Mutations in a minibinder against an HPt domain-containing protein

The target was an HPt domain-containing protein from Cyclobacteriaceae.

Target sequence: MIMSNTPPINFENIDEMADGDADFKAELVAAIYASLIELKEKYLEGAEDQNEETIHLIRHKVKPTLALFEIDKLSNIIQEGKNIIAEKGFKDDFIEHLDAFLDAWQEAFDYISEKIKEE

Starting binder sequence: SEAKVRGIKTEARVLKELFQRLERNGFITKELRQEFEDMMAIRRGQLEAEGVTDEAEFHELLVLD

The two are predicted to dock like this:
Amino acid sequence: MIMSNTPPINFENIDEMADGDADFKAELVAAIYASLIELKEKYLEGAEDQNEETIHLIRHKVKPTLALFEIDKLSNIIQEGKNIIAEKGFKDDFIEHLDAFLDAWQEAFDYISEKIKEE
Amino acid sequence: SEAKVRGIKTEARVLKELFQRLERNGFITKELRQEFEDMMAIRRGQLEAEGVTDEAEFHELLVLD
């Protein structure tokens, strides 16, 4: 029996969209990489400053990229962050959420970084 | 800074080209198109914050025709 886990980023979908065009695939991968870097930077900035607008803006800025490449775990965690801030602000539940965000972010970042090295 | 503006513009150009190709090939739903438009509005705001005001350039870089 083969046990499988859902990868953090759907590279089968990326390969389908690239349709054998290596340069286009590299552009898709670079877009994911850049989005992940800015996401962490701005999410942590908003968390440190307790600035809901900073988090709102970065969430919307990366949303189409996360959706297109099926980075669903990270997307869901970011959306839960919106609900936590709205209902409870930047207190203990948000601090726990931030740990989950960083873990999911690191999984996605490690995955894309390894894929870039294989190319 | 000039380097920051150049980076924002380059990113927007690449994303628009990716979007156009993906849309032609059927990968873009109506909901996803709206999310790309929302993203481009935020990128416009970033350029405006850096002092960019060229409406023709905004159209070229950010409008998903």

All structures and outcomes were predicted computationally, and none was tested by experiment.

1. Together, p.Ile8Leu and p.Asn25Met in the binder's first helix were predicted to strengthen binding. Neither original residue had steady contact with the target, whereas Leu8 grazed target Lys61 and Met25 grazed target Met17 and Asp19. Methionine may have suited Met17 better than polar asparagine did, but neither mutation was tested alone. Both were carried forward.

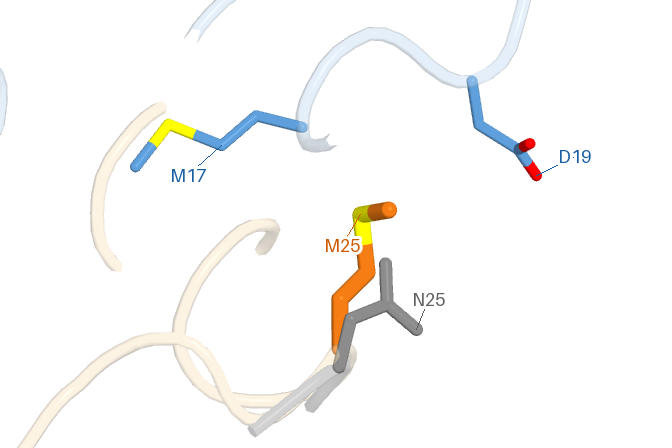
The p.Asn25Met site, with the old side chain in gray, the new one in orange, and target Met17 and Asp19 in blue. The close-ups each come from a single predicted structure, whose polar contacts are dashed; the discussion ignores those that don't recur across predictions.

2. In the second helix, p.Ile42Met was expected to reduce affinity relative to the best design so far. Ile42 had rested against target Leu57, His60 and Lys61, and methionine lost the Lys61 contact. Branched isoleucine probably fitted this patch better, and it was retained.

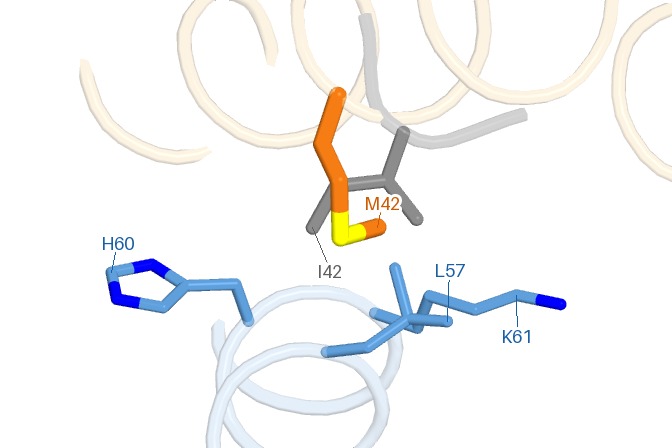
p.Ile42Met beside target Leu57, His60 and Lys61.

3. With p.Leu8Phe and p.Leu15Lys in the first helix, predicted binding was far weaker. The leucines had lightly touched target Lys61 and Ala31, respectively, but the variant could not be placed reliably on the target. Added bulk, added charge or both could have been responsible, and the pair was dropped.

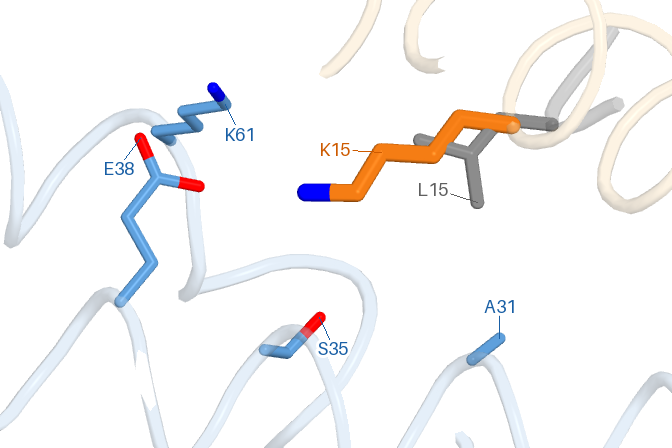
p.Leu15Lys with target Ala31, Ser35, Glu38 and Lys61.

4. The second-helix mutation p.Gln46Tyr was computed to be strongly unfavorable. Tyrosine still lay against target Lys61 but lacked glutamine's hydrogen bond to it, and binder Ile42 also lost contact with that lysine. A slim, flexible amide apparently served Lys61 better than a bulky ring, so Gln46 stayed.

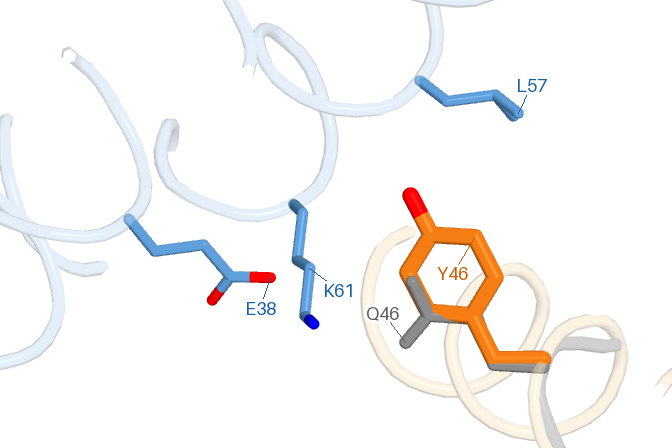
p.Gln46Tyr near target Glu38, Leu57 and Lys61.

5. A variant carrying p.Glu35Asp in the second helix was predicted to bind more tightly. Aspartate preserved the packing against target Lys63 and Pro64 and added a salt bridge to Lys63, perhaps because the shorter side chain positioned its charge better. The binder also shifted: its Arg13 paired with target Glu27, and its Val14 met target Glu27 and Leu28, while its Leu18 and Leu22 left target Phe24. This became the best design so far.

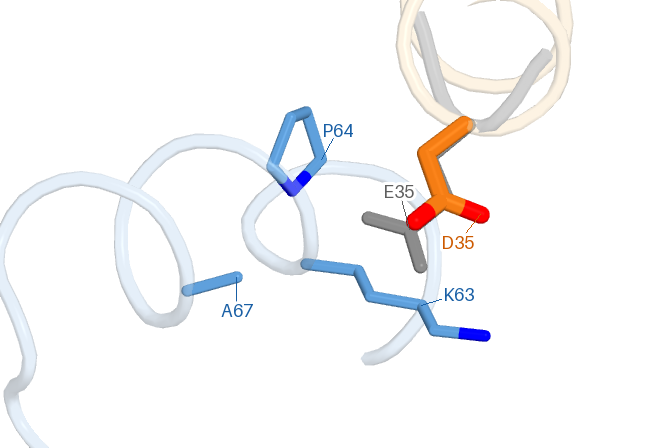
p.Glu35Asp with target Lys63, Pro64 and Ala67.

6. Combining p.Phe27Arg in the binder's loop with p.Met39Lys in its second helix was expected to reduce affinity sharply. Phe27 had brushed target Glu16, and Met39 had lain against target Lys61 and Pro64. No dependable complex emerged for the variant, which was discarded. A new positive charge near target Lys61 may have been repelled, although loss of the loop's aromatic ring could also have mattered.

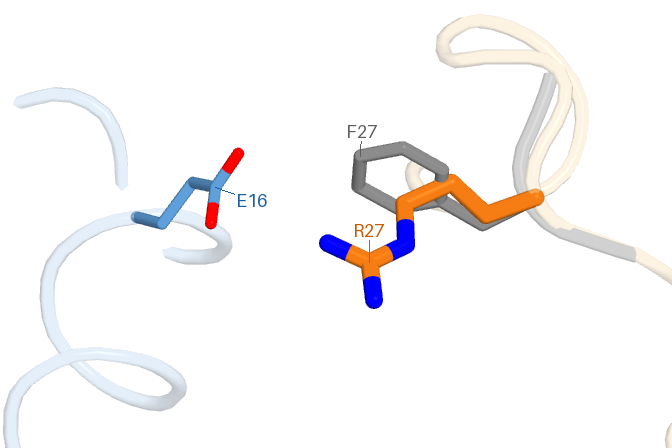
p.Phe27Arg overlaid on the earlier design's pose, beside target Glu16.

7. The second-helix pair p.Met39Phe and p.Arg43Val left predicted binding about the same. Phe39 contacted target Lys61 but not Pro64, and Val43 only skimmed Lys61, where arginine had packed despite their like charges. Binder Glu11 gained a salt bridge to that lysine. Better electrostatics may have offset lost packing, and neither mutation was kept.

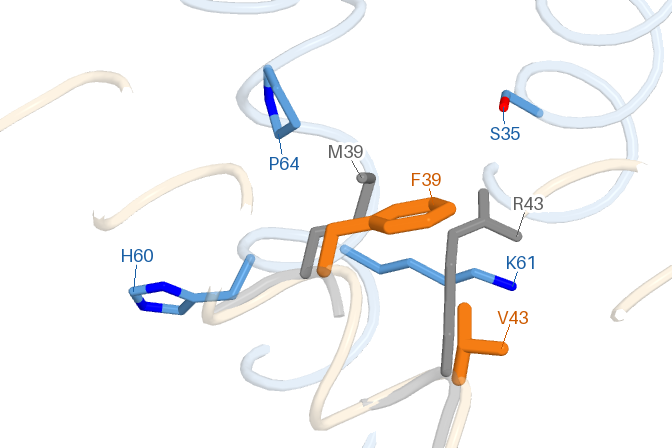
p.Met39Phe and p.Arg43Val among target Ser35, His60, Lys61 and Pro64.

8. On its own, p.Leu15Lys was computed to be unfavorable. Leu15, by now in slight contact with target Thr65, gave way to a lysine that hydrogen-bonded to target Ser35. Although other contacts formed too, binder Arg13 and Val14 lost those gained in round 5, which may have outweighed the new bond. Leucine was retained.

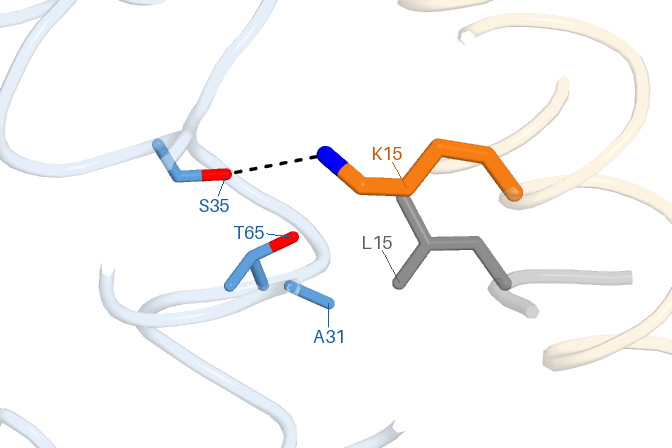
p.Leu15Lys near target Ala31, Ser35 and Thr65.

9. The single mutation p.Arg43Ile made no appreciable difference to predicted affinity. Isoleucine maintained packing against target Lys61 without the like charge, and binder Glu11 again formed a salt bridge to that lysine. The contacts did not explain why this brought no benefit. Arg43 remained.

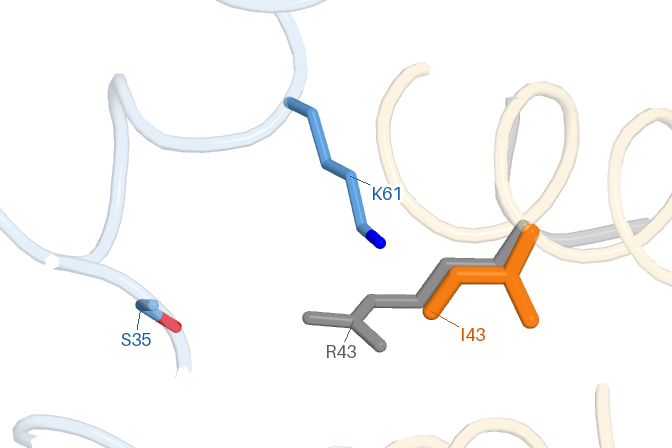
p.Arg43Ile beside target Ser35 and Lys61.

10. The first-helix mutations p.Val14Lys and p.Arg21Tyr gave far weaker predicted binding. Val14 had sat against target Glu27 and Leu28. Arg21 had formed a salt bridge with target Asp21, hydrogen-bonded to the target backbone at Met17 and Ala18, and leaned on target Phe24. Tyrosine could hardly have reproduced that network, but the variant's position was too uncertain to assign the loss to either mutation. Both were rejected.

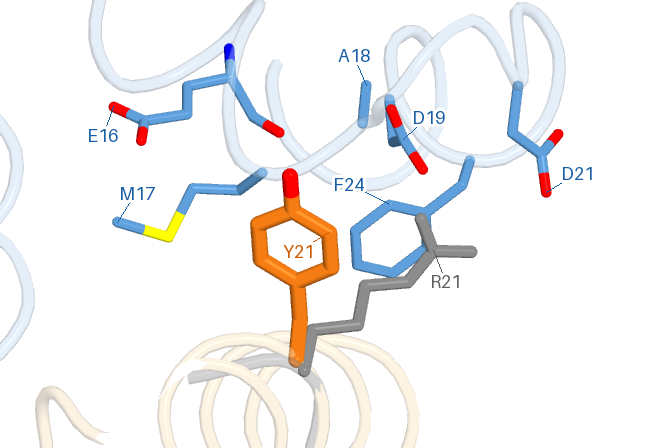
p.Arg21Tyr overlaid on the earlier design's pose, with target Met17, Ala18, Asp21 and Phe24.

11. With p.Val14Leu in the first helix and p.Arg43Trp in the second, the binder was predicted to bind more weakly. Trp43 still contacted target Lys61, but Leu14 lost valine's hold on target Glu27 and Leu28, and the salt bridge from binder Arg13 disappeared. This suggested that compact valine fitted better, without excluding an effect of tryptophan. The pair was set aside.

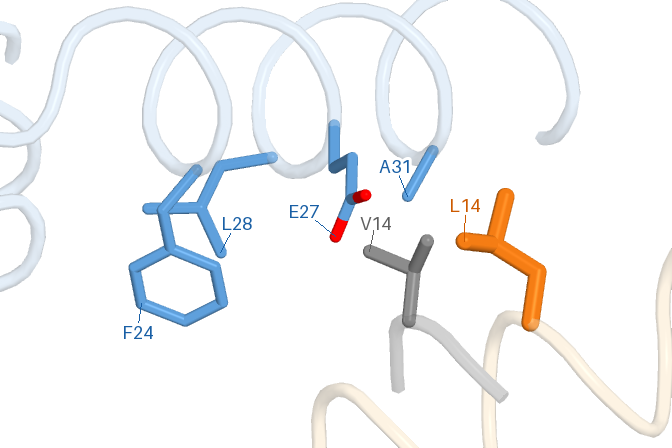
p.Val14Leu with target Phe24, Glu27, Leu28 and Ala31.

12. In the first helix, p.Leu15Phe was expected to enhance affinity. Whereas leucine had only grazed target Thr65, phenylalanine settled against target Ala31, as did binder Val14, although binder Met39 lost contact with target Lys61. Alanine's small side chain plausibly left room for a broad nonpolar ring. The mutation was carried forward.

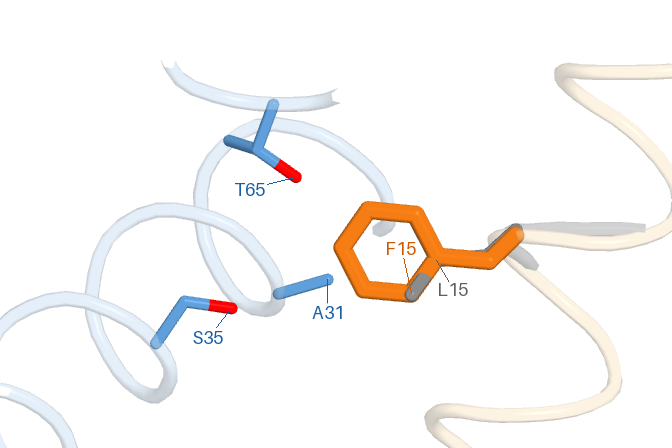
p.Leu15Phe near target Ala31, Ser35 and Thr65.

13. Pairing p.Lys4Glu in the first helix with p.Met39Phe in the second was computed to be highly unfavorable. Binder position 4 had no stable target contact before or after. Phe39 exchanged target Pro64 for Lys61, and binder Met25 and Phe27 lost their packing against target Met17. Because Phe39 had been tolerated in a different background in round 7, the cause could have been its new context or the charge reversal at position 4. Neither mutation was adopted.

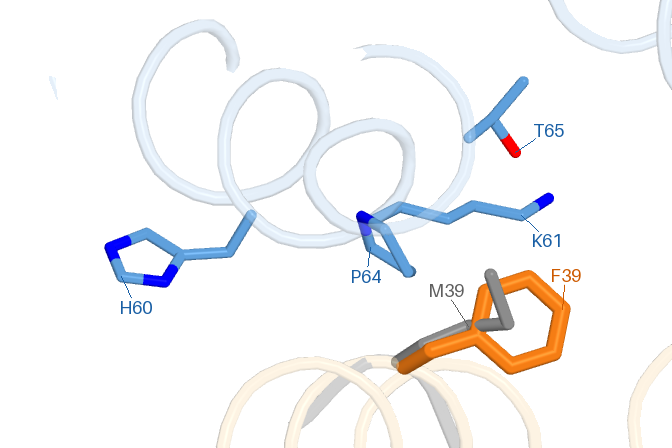
p.Met39Phe among target His60, Lys61, Pro64 and Thr65.

14. Predicted binding was weaker after p.Glu11Ile in the first helix. The mutation removed a negative charge close to target Glu38, but isoleucine made only marginal contact with target Ala34 and Glu38. Glutamate, which had paired with target Lys61 in some variants, may have offered a compensating attraction, and it was kept.

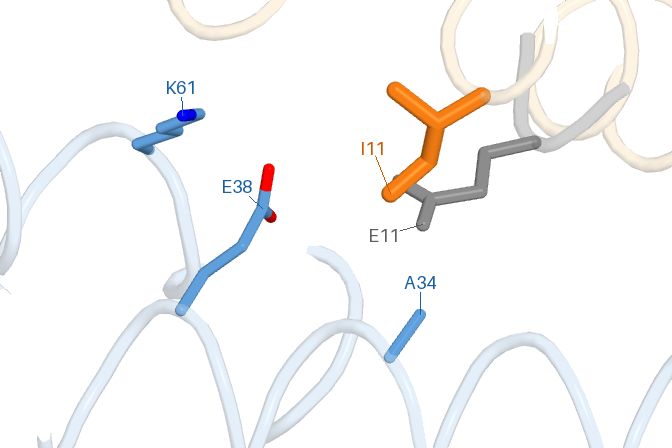
p.Glu11Ile with target Ala34, Glu38 and Lys61.

15. The second-helix mutation p.Glu31Gln was expected to reduce affinity. Glu31 had just reached target Lys63, whereas glutamine made no lasting contact, and binder Val14 lost target Ala31. Even a peripheral acid may therefore have helped by attracting the lysine. Glu31 stayed.

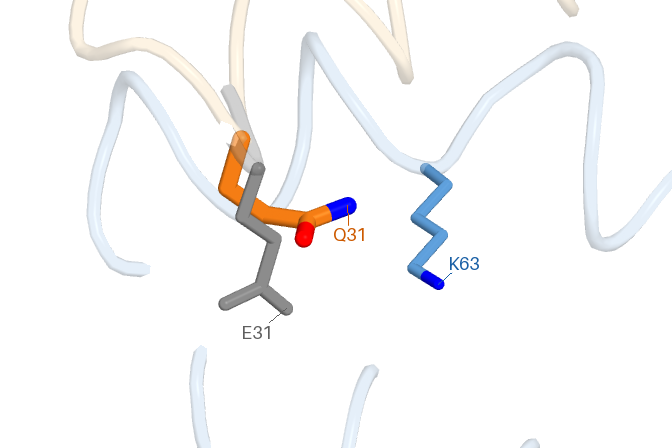
p.Glu31Gln beside target Lys63.

16. A variant with p.Phe27Tyr in the loop and p.Arg43Pro in the second helix was predicted to bind far more weakly. Tyr27 preserved the contacts with target Glu16 and Met17, but Pro43 scarcely reached target Lys61, and binder Gln46 lost its packing there. Proline lacks a backbone amide hydrogen and may have distorted the helix, although its effect was not isolated. The pair was dropped.

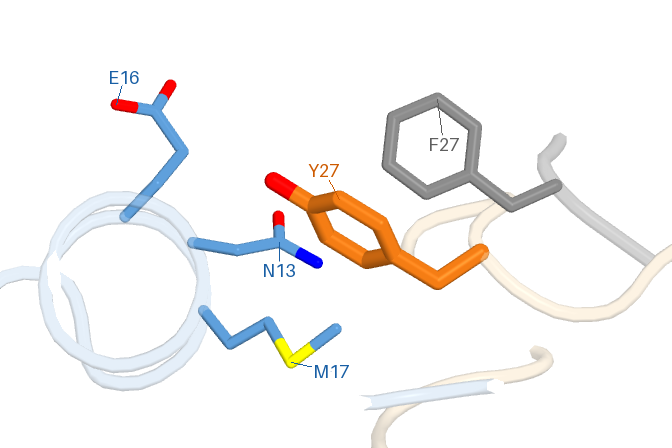
p.Phe27Tyr near target Asn13, Glu16 and Met17.

The best design overall came from round 12 and carried p.Ile8Leu, p.Leu15Phe, p.Asn25Met and p.Glu35Asp. It was predicted to bind far more tightly than the starting binder, with a confidently modelled interface.

Final binder sequence: SEAKVRGLKTEARVFKELFQRLERMGFITKELRQDFEDMMAIRRGQLEAEGVTDEAEFHELLVLD

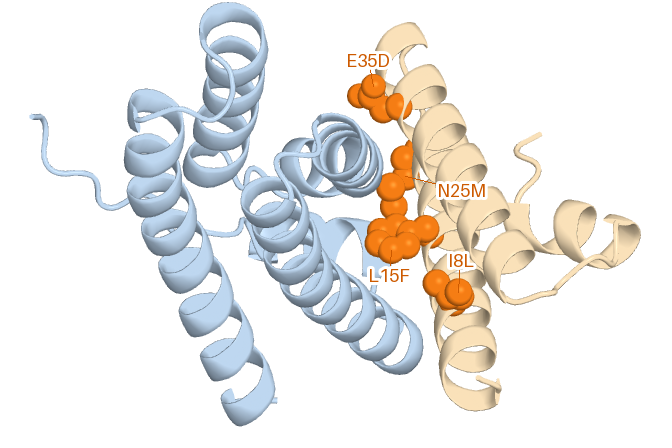
The final complex, with the target in pale blue, the binder in pale orange, and side chains that differ from the start as orange spheres.

Along the binder's first helix and loop, the predictions favored nonpolar coverage of the target: compact Val14 against target Glu27, Leu28 and Ala31, aromatic Phe15 on target Ala31, and Leu18, Leu22, Met25 and Phe27 around target Met17. Positive side chains bordered this patch, with binder Arg13 paired to target Glu27 and binder Arg21 engaging target Asp21 and the nearby backbone.

Along the second helix, they favored a short acid at position 35 for target Lys63, with a further acid at 31. Binder Leu32, Phe36 and Met39 supplied hydrophobic cover for the patch formed by target Pro64 and Leu68, while branched Ile42 and the hydrogen-bonding amide of Gln46 suited the region around target Lys61. Binder position 43 accepted arginine or isoleucine about equally.

The predictions disfavored lysine at binder position 15, methionine at 42, tyrosine at 46, and the neutral replacements tried for the acids at 11 and 31. Paired mutations argued, less conclusively, against replacing binder Val14 or Arg21, adding positive charge at 27 and 39, or placing proline within the second helix. Removing a like-charge pairing was not in itself enough to improve predicted binding.